Mutating a nanobody against serine O-acetyltransferase

The target is serine O-acetyltransferase from Bacillota.

Target sequence: MSIFKELLYWKNNSPSKSYLGVLINPNYHSLIVFRFANFLYRHKVLFLPKILWYINRIIFSIDIDYRASIGKNFMIIHGIGIVIGKNVVIGKNCKVYQNCTLGGNGKSKKIDNVKVTMPIIGNNTAIYSNSTIIGPVLIGNNVIIGAATTIVKDIPDNVIVYEKKNIHKVNIHK

Starting nanobody, numbered sequentially along its chain: QVQLVESGGGLVQAGGSLRLSCAASGSTDADFFIGWYRQAPGKQRELVAAIADDGYTLYADSVKGRFTLSRDNAKNTVYLQMNSLKPEDTAVYYCNVFPRSDYWGQGTQVTVSS

Folding the sequences together gives this model.
């Protein structure tokens, strides 16, 4: 079953490189709570998915909507302040760092003739800290979203996206 | 490499039904989100519907309510149930990952007669 493969993936990709290190990791616990809530939701269980979502927010400060679609081998790194909205789609082997927001902006567009309102993120994509992905955007496979980057348009496969923030101006008073 | 094989096409009268199959083999990493596409003669290939391995689905407006995706993860197969078929549904149907890869199979012809 994919649960054991995901644990192995975390072990191999975590600093401790140990199963015990992963099993005591609160970010891993939060992912498991999401996985269970999502499973219950997809099997039409009422109320309990929302309770699990609420628990996730209180215990871990991680707000992953139980109706999000998140592929296997998802990694959460320093997970405090993550927001992943309803119907956000994330492919396999992705990772998300602290203070990232993935959500809608009240707009829609058609991607390949299909109406989309939330971000769709491909496989093997990393989203570094304090990044915001908002609206009906398609982010491809093998993308790196650099820290403190705001995404409001489609991103092709196999790129690194970052924002230039180091502006050097002389501080002259006179 | 994931290989996706389409089957189940054929000739059917308007109002009829067909069920297409997309069987995957090889690595599973590329099969998270599987889409059915179609290409009518002289037209661009377009997405018809897509399904994630957790059951989340997207549909094009032109097929919503008539087409239903389902997925059998044990068989690694995605099914497209097409009901109330119209002549404008005539096309070669392909399955591929979404976001799409550059590799396309042979497709399966669906022909809807009036």
């Amino acid at each position: 079953m994919s649960i054991f493969k995901e644990l192995l993936y975390w072990k191999n990709n975590s600093p401790s490189k140990s199963y015990l290190g992963v099993l005591i990791n609160p970010n891993y616990h939060s992912l498991i709570v999401f996985r269970f809530a999502n499973f219950l939701y997809r099997h039409k269980v009422l109320f309990l998915p929302k309770i699990l979502w609420y628990i996730n927010r209180i215990i871990f400060s991680i707000d992953i909507d139980y109706r999000a679609s998140i592929g296997k081998n998802f990694m959460i790194i320093h997970g405090i302040g993550i927001v992943i909205g309803k119907n956000v789609v994330i492919g396999k082997n992705c990772k998300v760092y602290q203070n990232c927001t993935l959500g809608g902006n009240g707009k829609s567009k058609k991607i390949d003739n299909v109406k989309v309102t939330m971000p769709i993120i491909g496989n093997n994509t990393a989203i570094y800290s304090n990044s915001t992905i908002i609206g009906p955007v398609l982010i491809g496979n093998n993308v790196i979203i650099g820290a403190a980057t705001t995404i409001v348009k489609d991103i092709p496969d196999n790129v690194i996206v970052y924002e230039k923030k180091n502006i050097h101006k002389v501080n002259i008073h006179k | 490499q994931v290989q996706l094989v389409e089957s189940g096409g054929g000739l059917v009268q308007a109002g009829g039904s067909l069920r297409l199959s997309c069987a995957a083999s090889g690595s599973t990493d590329a099969d998270f989100f599987i889409g059915w596409y179609r290409q009518a003669p002289g037209k661009q290939r377009e997405l018809v519907a897509a399904i994630a391995d957790d059951g989340y689905t997207l549909y094009a407006d032109s097929v919503k309510g008539r087409f239903t995706l389902s997925r059998d993860n044990a068989k690694n197969t995605v099914y497209l149930q097409m009901n109330s078929l119209k002549p404008e549904d005539t096309a070669v149907y392909y399955c591929n990952v979404f976001p799409r890869s550059d590799y396309w199979g042979q497709g399966t012809q669906v022909t809807v007669s009036s």

All structures and binding outcomes here are computed predictions, not measurements.

Given Y to W at position 56, in CDR2, the model expects much weaker binding than for the starting design. The tyrosine lies against the target's R42, S69, N87 and V89. With tryptophan the nanobody cannot be placed reliably, so we can only infer that the larger ring, or the missing hydroxyl, suits this partly polar patch poorly.

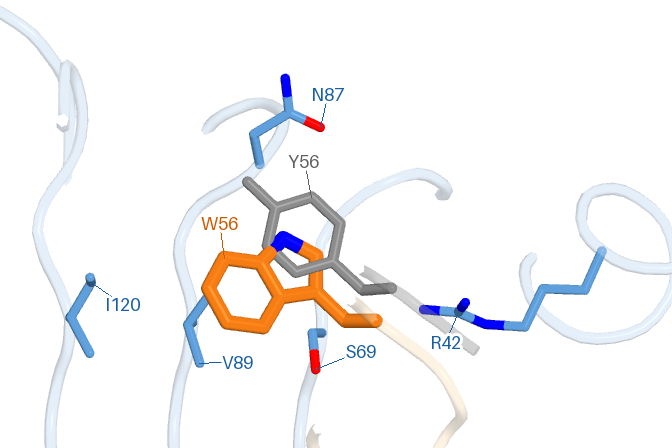
Y to W at position 56 beside the target's R42, S69, N87 and V89, with the old side chain gray, the new one orange and target residues blue. The close-ups each come from a single predicted structure, whose polar contacts are dashed; a bond that most other predictions lack is treated as absent in the text.

Once D to E is introduced at position 29, in CDR1, predicted binding stays about the same. The aspartate only grazes the target's K92, while the longer glutamate design makes a backbone hydrogen bond with it. The charge is conserved and the new bond brings no evident benefit, so the starting design remains the parent.

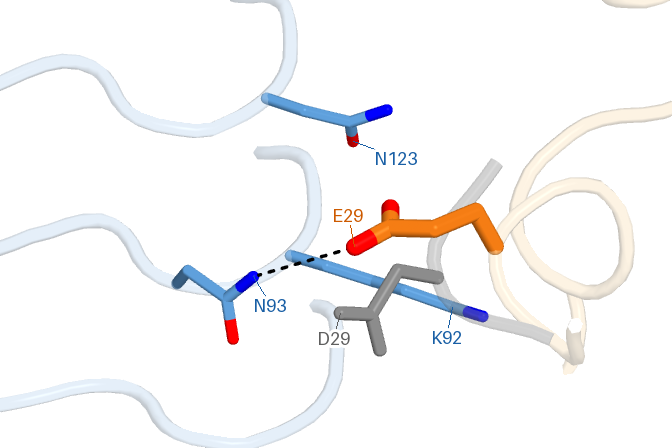
D to E at position 29, near the target's K92, N93 and N123.

Judged against the parent, F to L at position 33, in CDR1, improves predicted binding. The phenylalanine rests on the target's V89, which leucine hardly reaches. Elsewhere, the binder's F98 gains the target's I111 and D112, and its R100 trades a salt bridge with D112 for contact with D157. Perhaps the smaller side chain lets CDR3 settle better. This design becomes the parent.

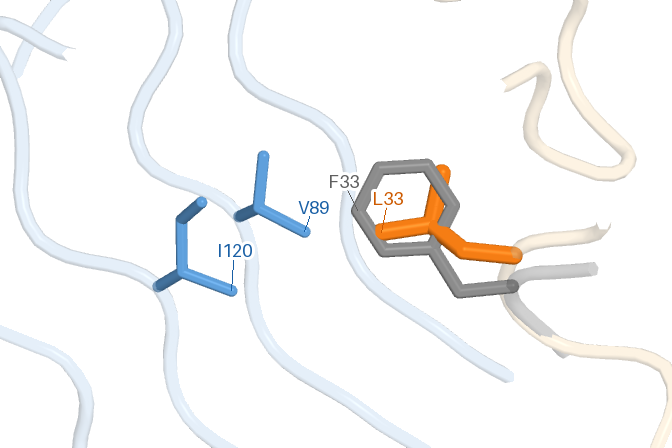
F to L at position 33, with the target's V89 and I120.

Relative to this parent, A to V at position 52, in CDR2, is predicted to bind far worse. Alanine just brushes the target's S69, and valine makes a hydrophobic contact with V89. However, the binder's Y56 loses the target's S69 and its E46 stops leaning on N113. Branching so close to the backbone may disturb the surrounding fit.

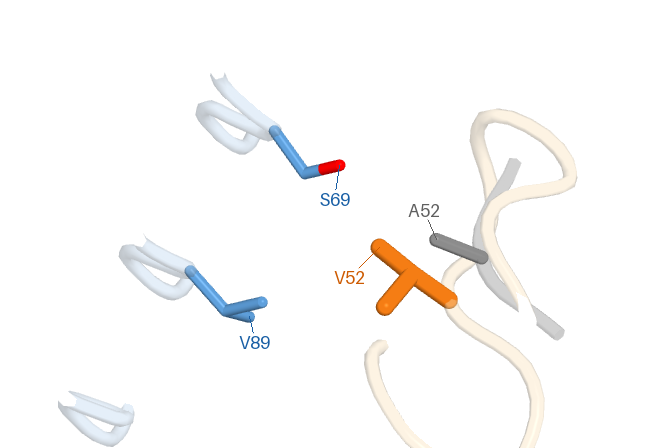
A to V at position 52, with the target's S69 and V89.

With L to I at position 58, also in CDR2, the model expects essentially unaltered binding. Both isomers sit against the target's V114, which seems indifferent to where the side chain branches. The parent keeps its leucine.

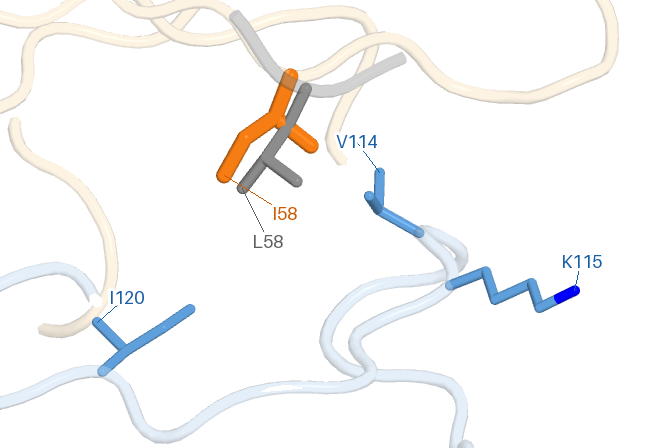
L to I at position 58, near the target's V114, K115 and I120.

When F to H is introduced at position 98, in CDR3, the predicted interaction weakens sharply. Phenylalanine lies across the target's I111, D112 and I120, whereas the histidine design has no dependable docking position. A smaller, more polar ring is probably a poor partner for the isoleucines.

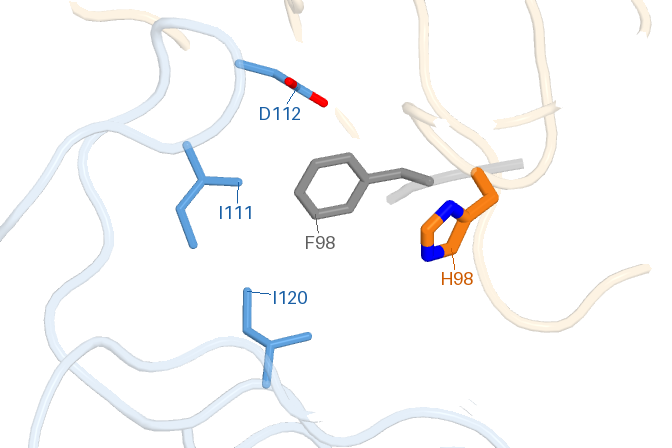
F to H at position 98, laid onto the parent's pose, with the target's I111, D112 and I120.

Compared with the parent, P to R at position 99, in CDR3, confers better predicted binding. Arginine touches the target's L138 just as proline does, with no new salt bridge. The gains lie in CDR1, where the binder's F32 picks up the target's S69, I70 and K92, although some contacts are lost elsewhere. The benefit may be indirect, through the way the loops sit. R99 joins L33 in the parent.

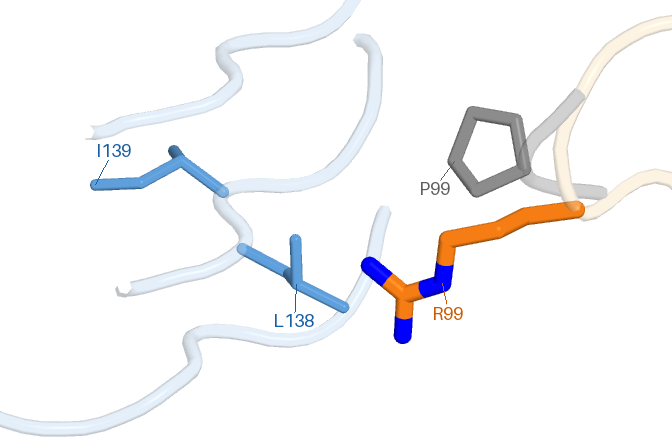
P to R at position 99, with the target's L138 and I139.

D to P at position 54, in CDR2, is expected to bind much worse than the parent. The aspartate forms a salt bridge with the target's R42 and a hydrogen bond with S69. Proline stays against both and makes a backbone hydrogen bond with R42, but it has no charge to offer, which likely matters. The binder's D29 also loses its salt bridge with the target's K72.

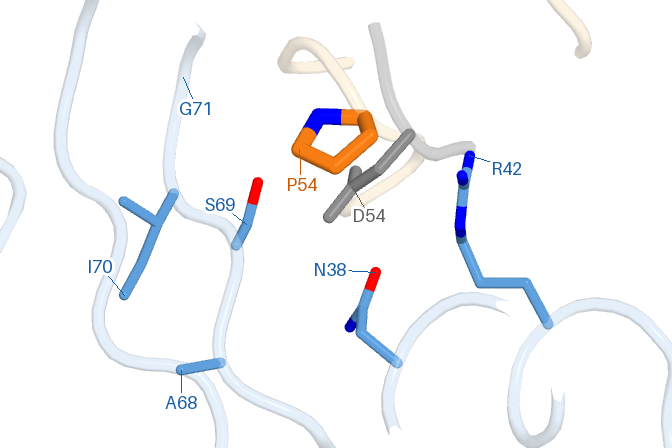
D to P at position 54, among the target's N38, R42, S69 and I70.

Given A to Q at position 30, in CDR1, the model expects about the same binding. A glancing contact with the target's K92 gives way to an equally faint one with N123, suggesting a peripheral position. The salt bridge from the binder's D29 to the target's K72 disappears here too, so it looks dispensable. The parent is unchanged.

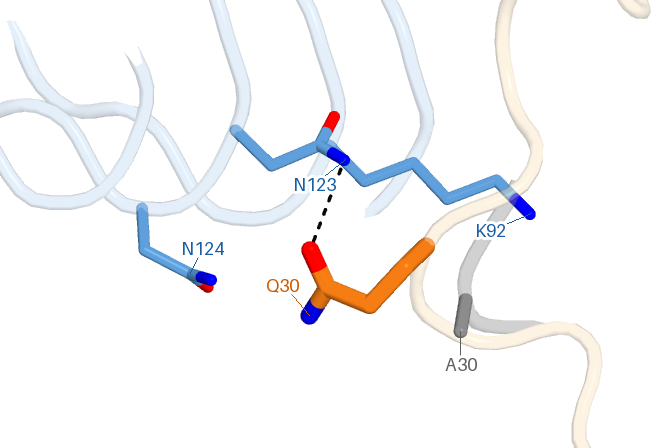
A to Q at position 30, near the target's K92, N123 and N124.

Once D to W is introduced at position 54, predicted binding falls steeply. The nanobody shifts, and tryptophan, still hydrogen bonded to the target's S69, spreads over I70, G71, I90, G91 and K92. The binder's F32, which covered that surface, moves toward the target's I120, G122 and N123. As with proline, the salt bridge to the target's R42 is gone, and broader packing apparently cannot replace it.

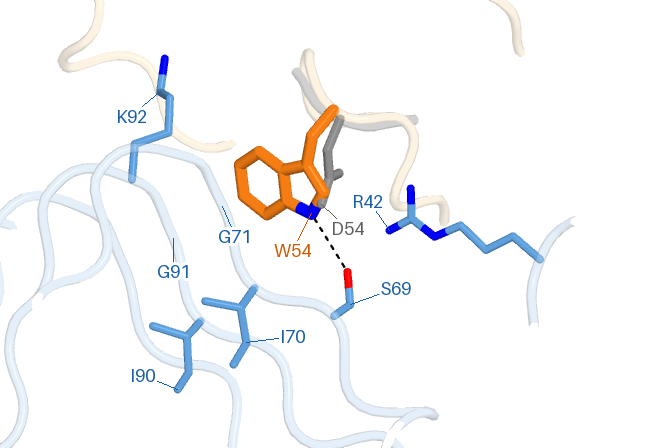
D to W at position 54, with the parent laid onto the new pose, beside the target's R42, S69, I70, G71 and K92.

Judged against the parent, R to W at position 99 greatly diminishes predicted binding. Tryptophan meets the target's L138, as arginine and proline both do, so the contacts do not explain the drop. A bulky, rigid ring may be hard to accommodate here.

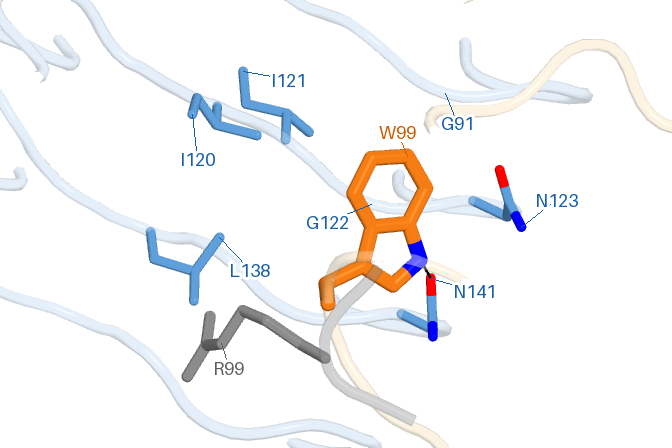
R to W at position 99, near the target's I120, G122, L138 and N141.

A design combining F to L at position 32, D to K at position 54 and F to V at position 98 is predicted to bind far worse. L32 only skims the target surface around V89 to G91 that phenylalanine covers closely. K54 puts a positive charge near the target's R35 and R42. V98 gives up the target's I111 and I120 and scarcely reaches D112. Each is a plausible liability, but their effects cannot be separated.

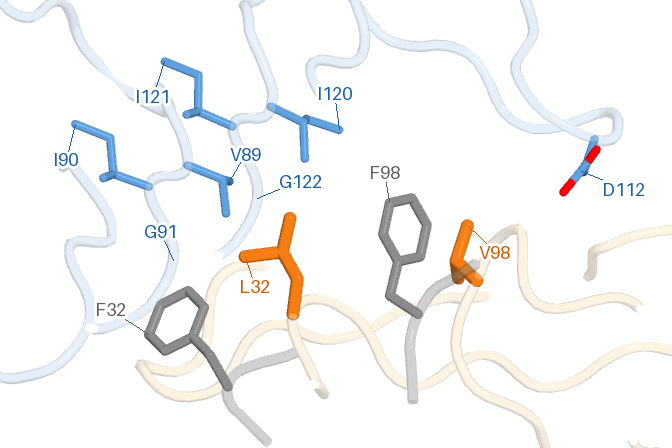
F to L at position 32 and F to V at position 98, with the target's V89, G91, D112 and I120.

Given L to I at position 33, D to L at position 53 and L to V at position 58, the model expects greatly diminished binding. In the parent, L33 lightly touches the target's V89 and I120, D53 grazes K72 and K92, and L58 rests on V114. The mutant yields no trustworthy complex, so there are no new contacts to read and no single mutation to blame.

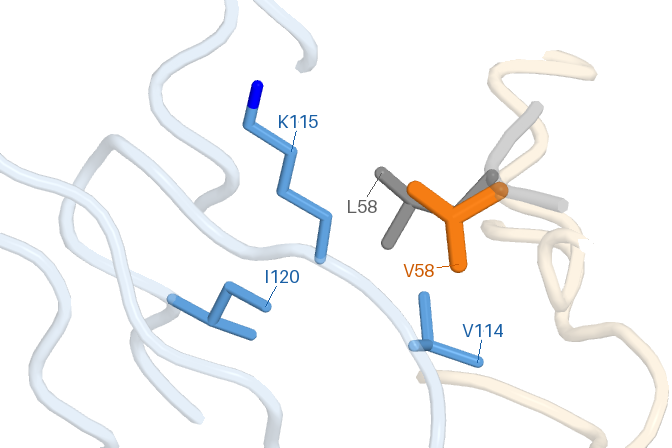
L to V at position 58, near the target's V114, K115 and I120.

Once T to S at position 28, A to I at position 30 and D to I at position 53 are introduced together, the predicted interaction strengthens. Neither S28 nor I30 holds a steady contact, but I53 settles against the target's K72, plausibly along the hydrocarbon part of the lysine. The binder's D31 gains a salt bridge with that lysine and packs against the target's K92, while its F32 leaves S69, I70 and G71 and gains I121. The credit belongs to the set, and all three mutations enter the parent.

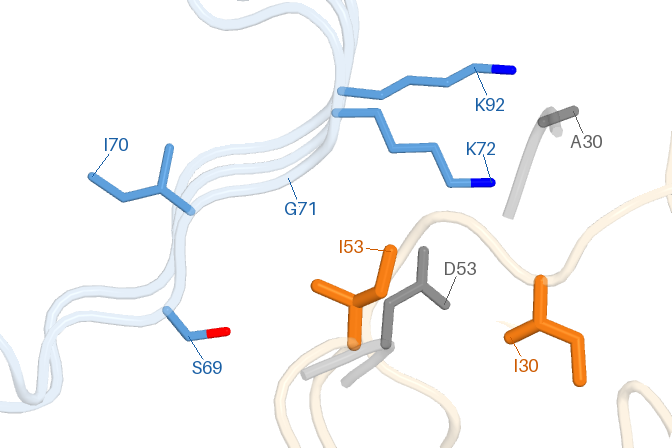
D to I at position 53 and A to I at position 30, with the target's S69, I70, G71, K72 and K92.

Against this parent, A to Q at position 52 leaves predicted binding roughly unchanged. Glutamine turns alanine's faint touch on the target's S69 into real packing and hydrogen bonds to the backbone of I90. The binder's Y56 also regains the target's R42 and S69. The added contacts bring no clear gain and alanine stays, but this tolerance suggests that valine's trouble is shape rather than size.

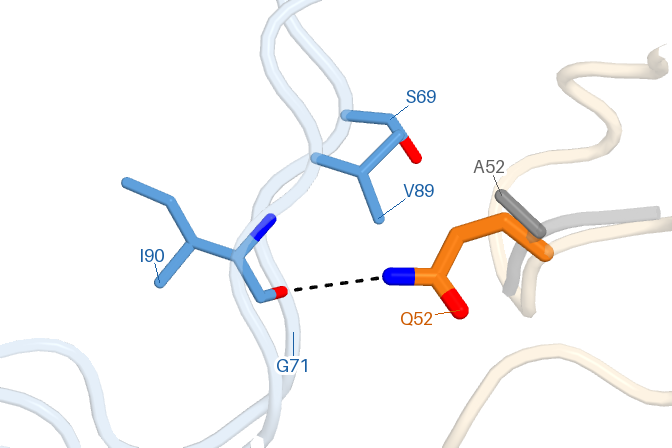
A to Q at position 52, with the target's S69, G71, V89 and I90.

Relative to the parent, A to G at position 52, Y to H at position 56 and F to I at position 98 are together predicted to bind far worse. No reliable pose emerges. The design gives up the tyrosine on the target's N87 and V89 and the phenylalanine on I111, I120 and L138, and glycine may loosen CDR2. This agrees with the earlier sensitivity of positions 56 and 98, without isolating a cause.

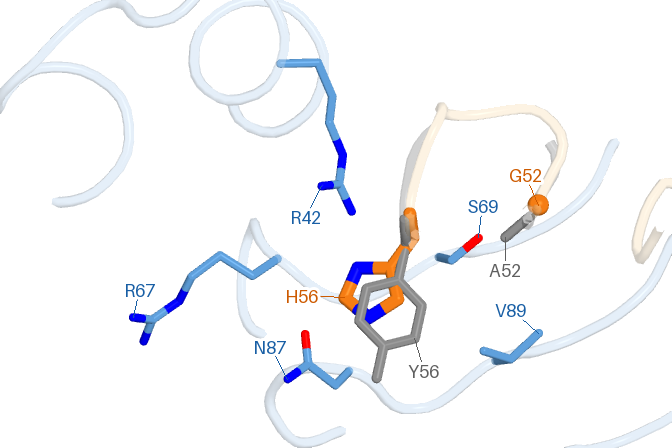
Y to H at position 56 and A to G at position 52, laid onto the parent's pose, with the target's R42, S69, N87 and V89.

The best design therefore carries S28, I30, L33, I53 and R99. Its interface is modelled with confidence, and it is predicted to bind far better than the starting nanobody.

Final sequence: QVQLVESGGGLVQAGGSLRLSCAASGSSDIDFLIGWYRQAPGKQRELVAAIAIDGYTLYADSVKGRFTLSRDNAKNTVYLQMNSLKPEDTAVYYCNVFRRSDYWGQGTQVTVSS

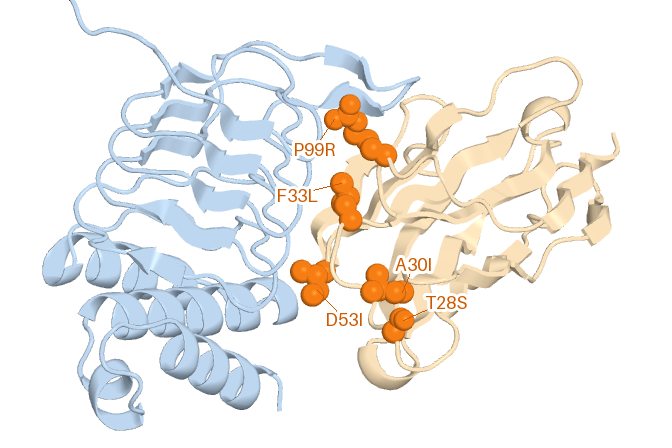
The final complex, with the target pale blue, the binder pale orange and the side chains that differ from the start as orange spheres.

For this target, the predictions favor keeping the binder's D54 against the target's R42 and S69, its Y56 on N87 and V89, and its F98 on the hydrophobic patch of I111, I120 and L138. Every design that replaces one of these fares much worse. They also favor leucine over phenylalanine at position 33, and arginine over proline or tryptophan at position 99.

Around the target's K72 and K92, the favored arrangement has the binder's D29 and D31 supplying negative charge and I53 supplying nonpolar packing, with F32 alongside on the target's G91, I121 and G122, though these roles are less well isolated. The framework contributes too, with the binder's E46, L47 and A60 meeting the target from I111 to V114. There is some freedom at binder positions 29, 30 and 58, and position 52 accepts alanine or glutamine.

The predictions argue against tryptophan at positions 54, 56 or 99, valine at 52, histidine at 98 and losing the negative charge that faces the target's R42. They give no reason to value an extra contact unless the rest of the fit survives it.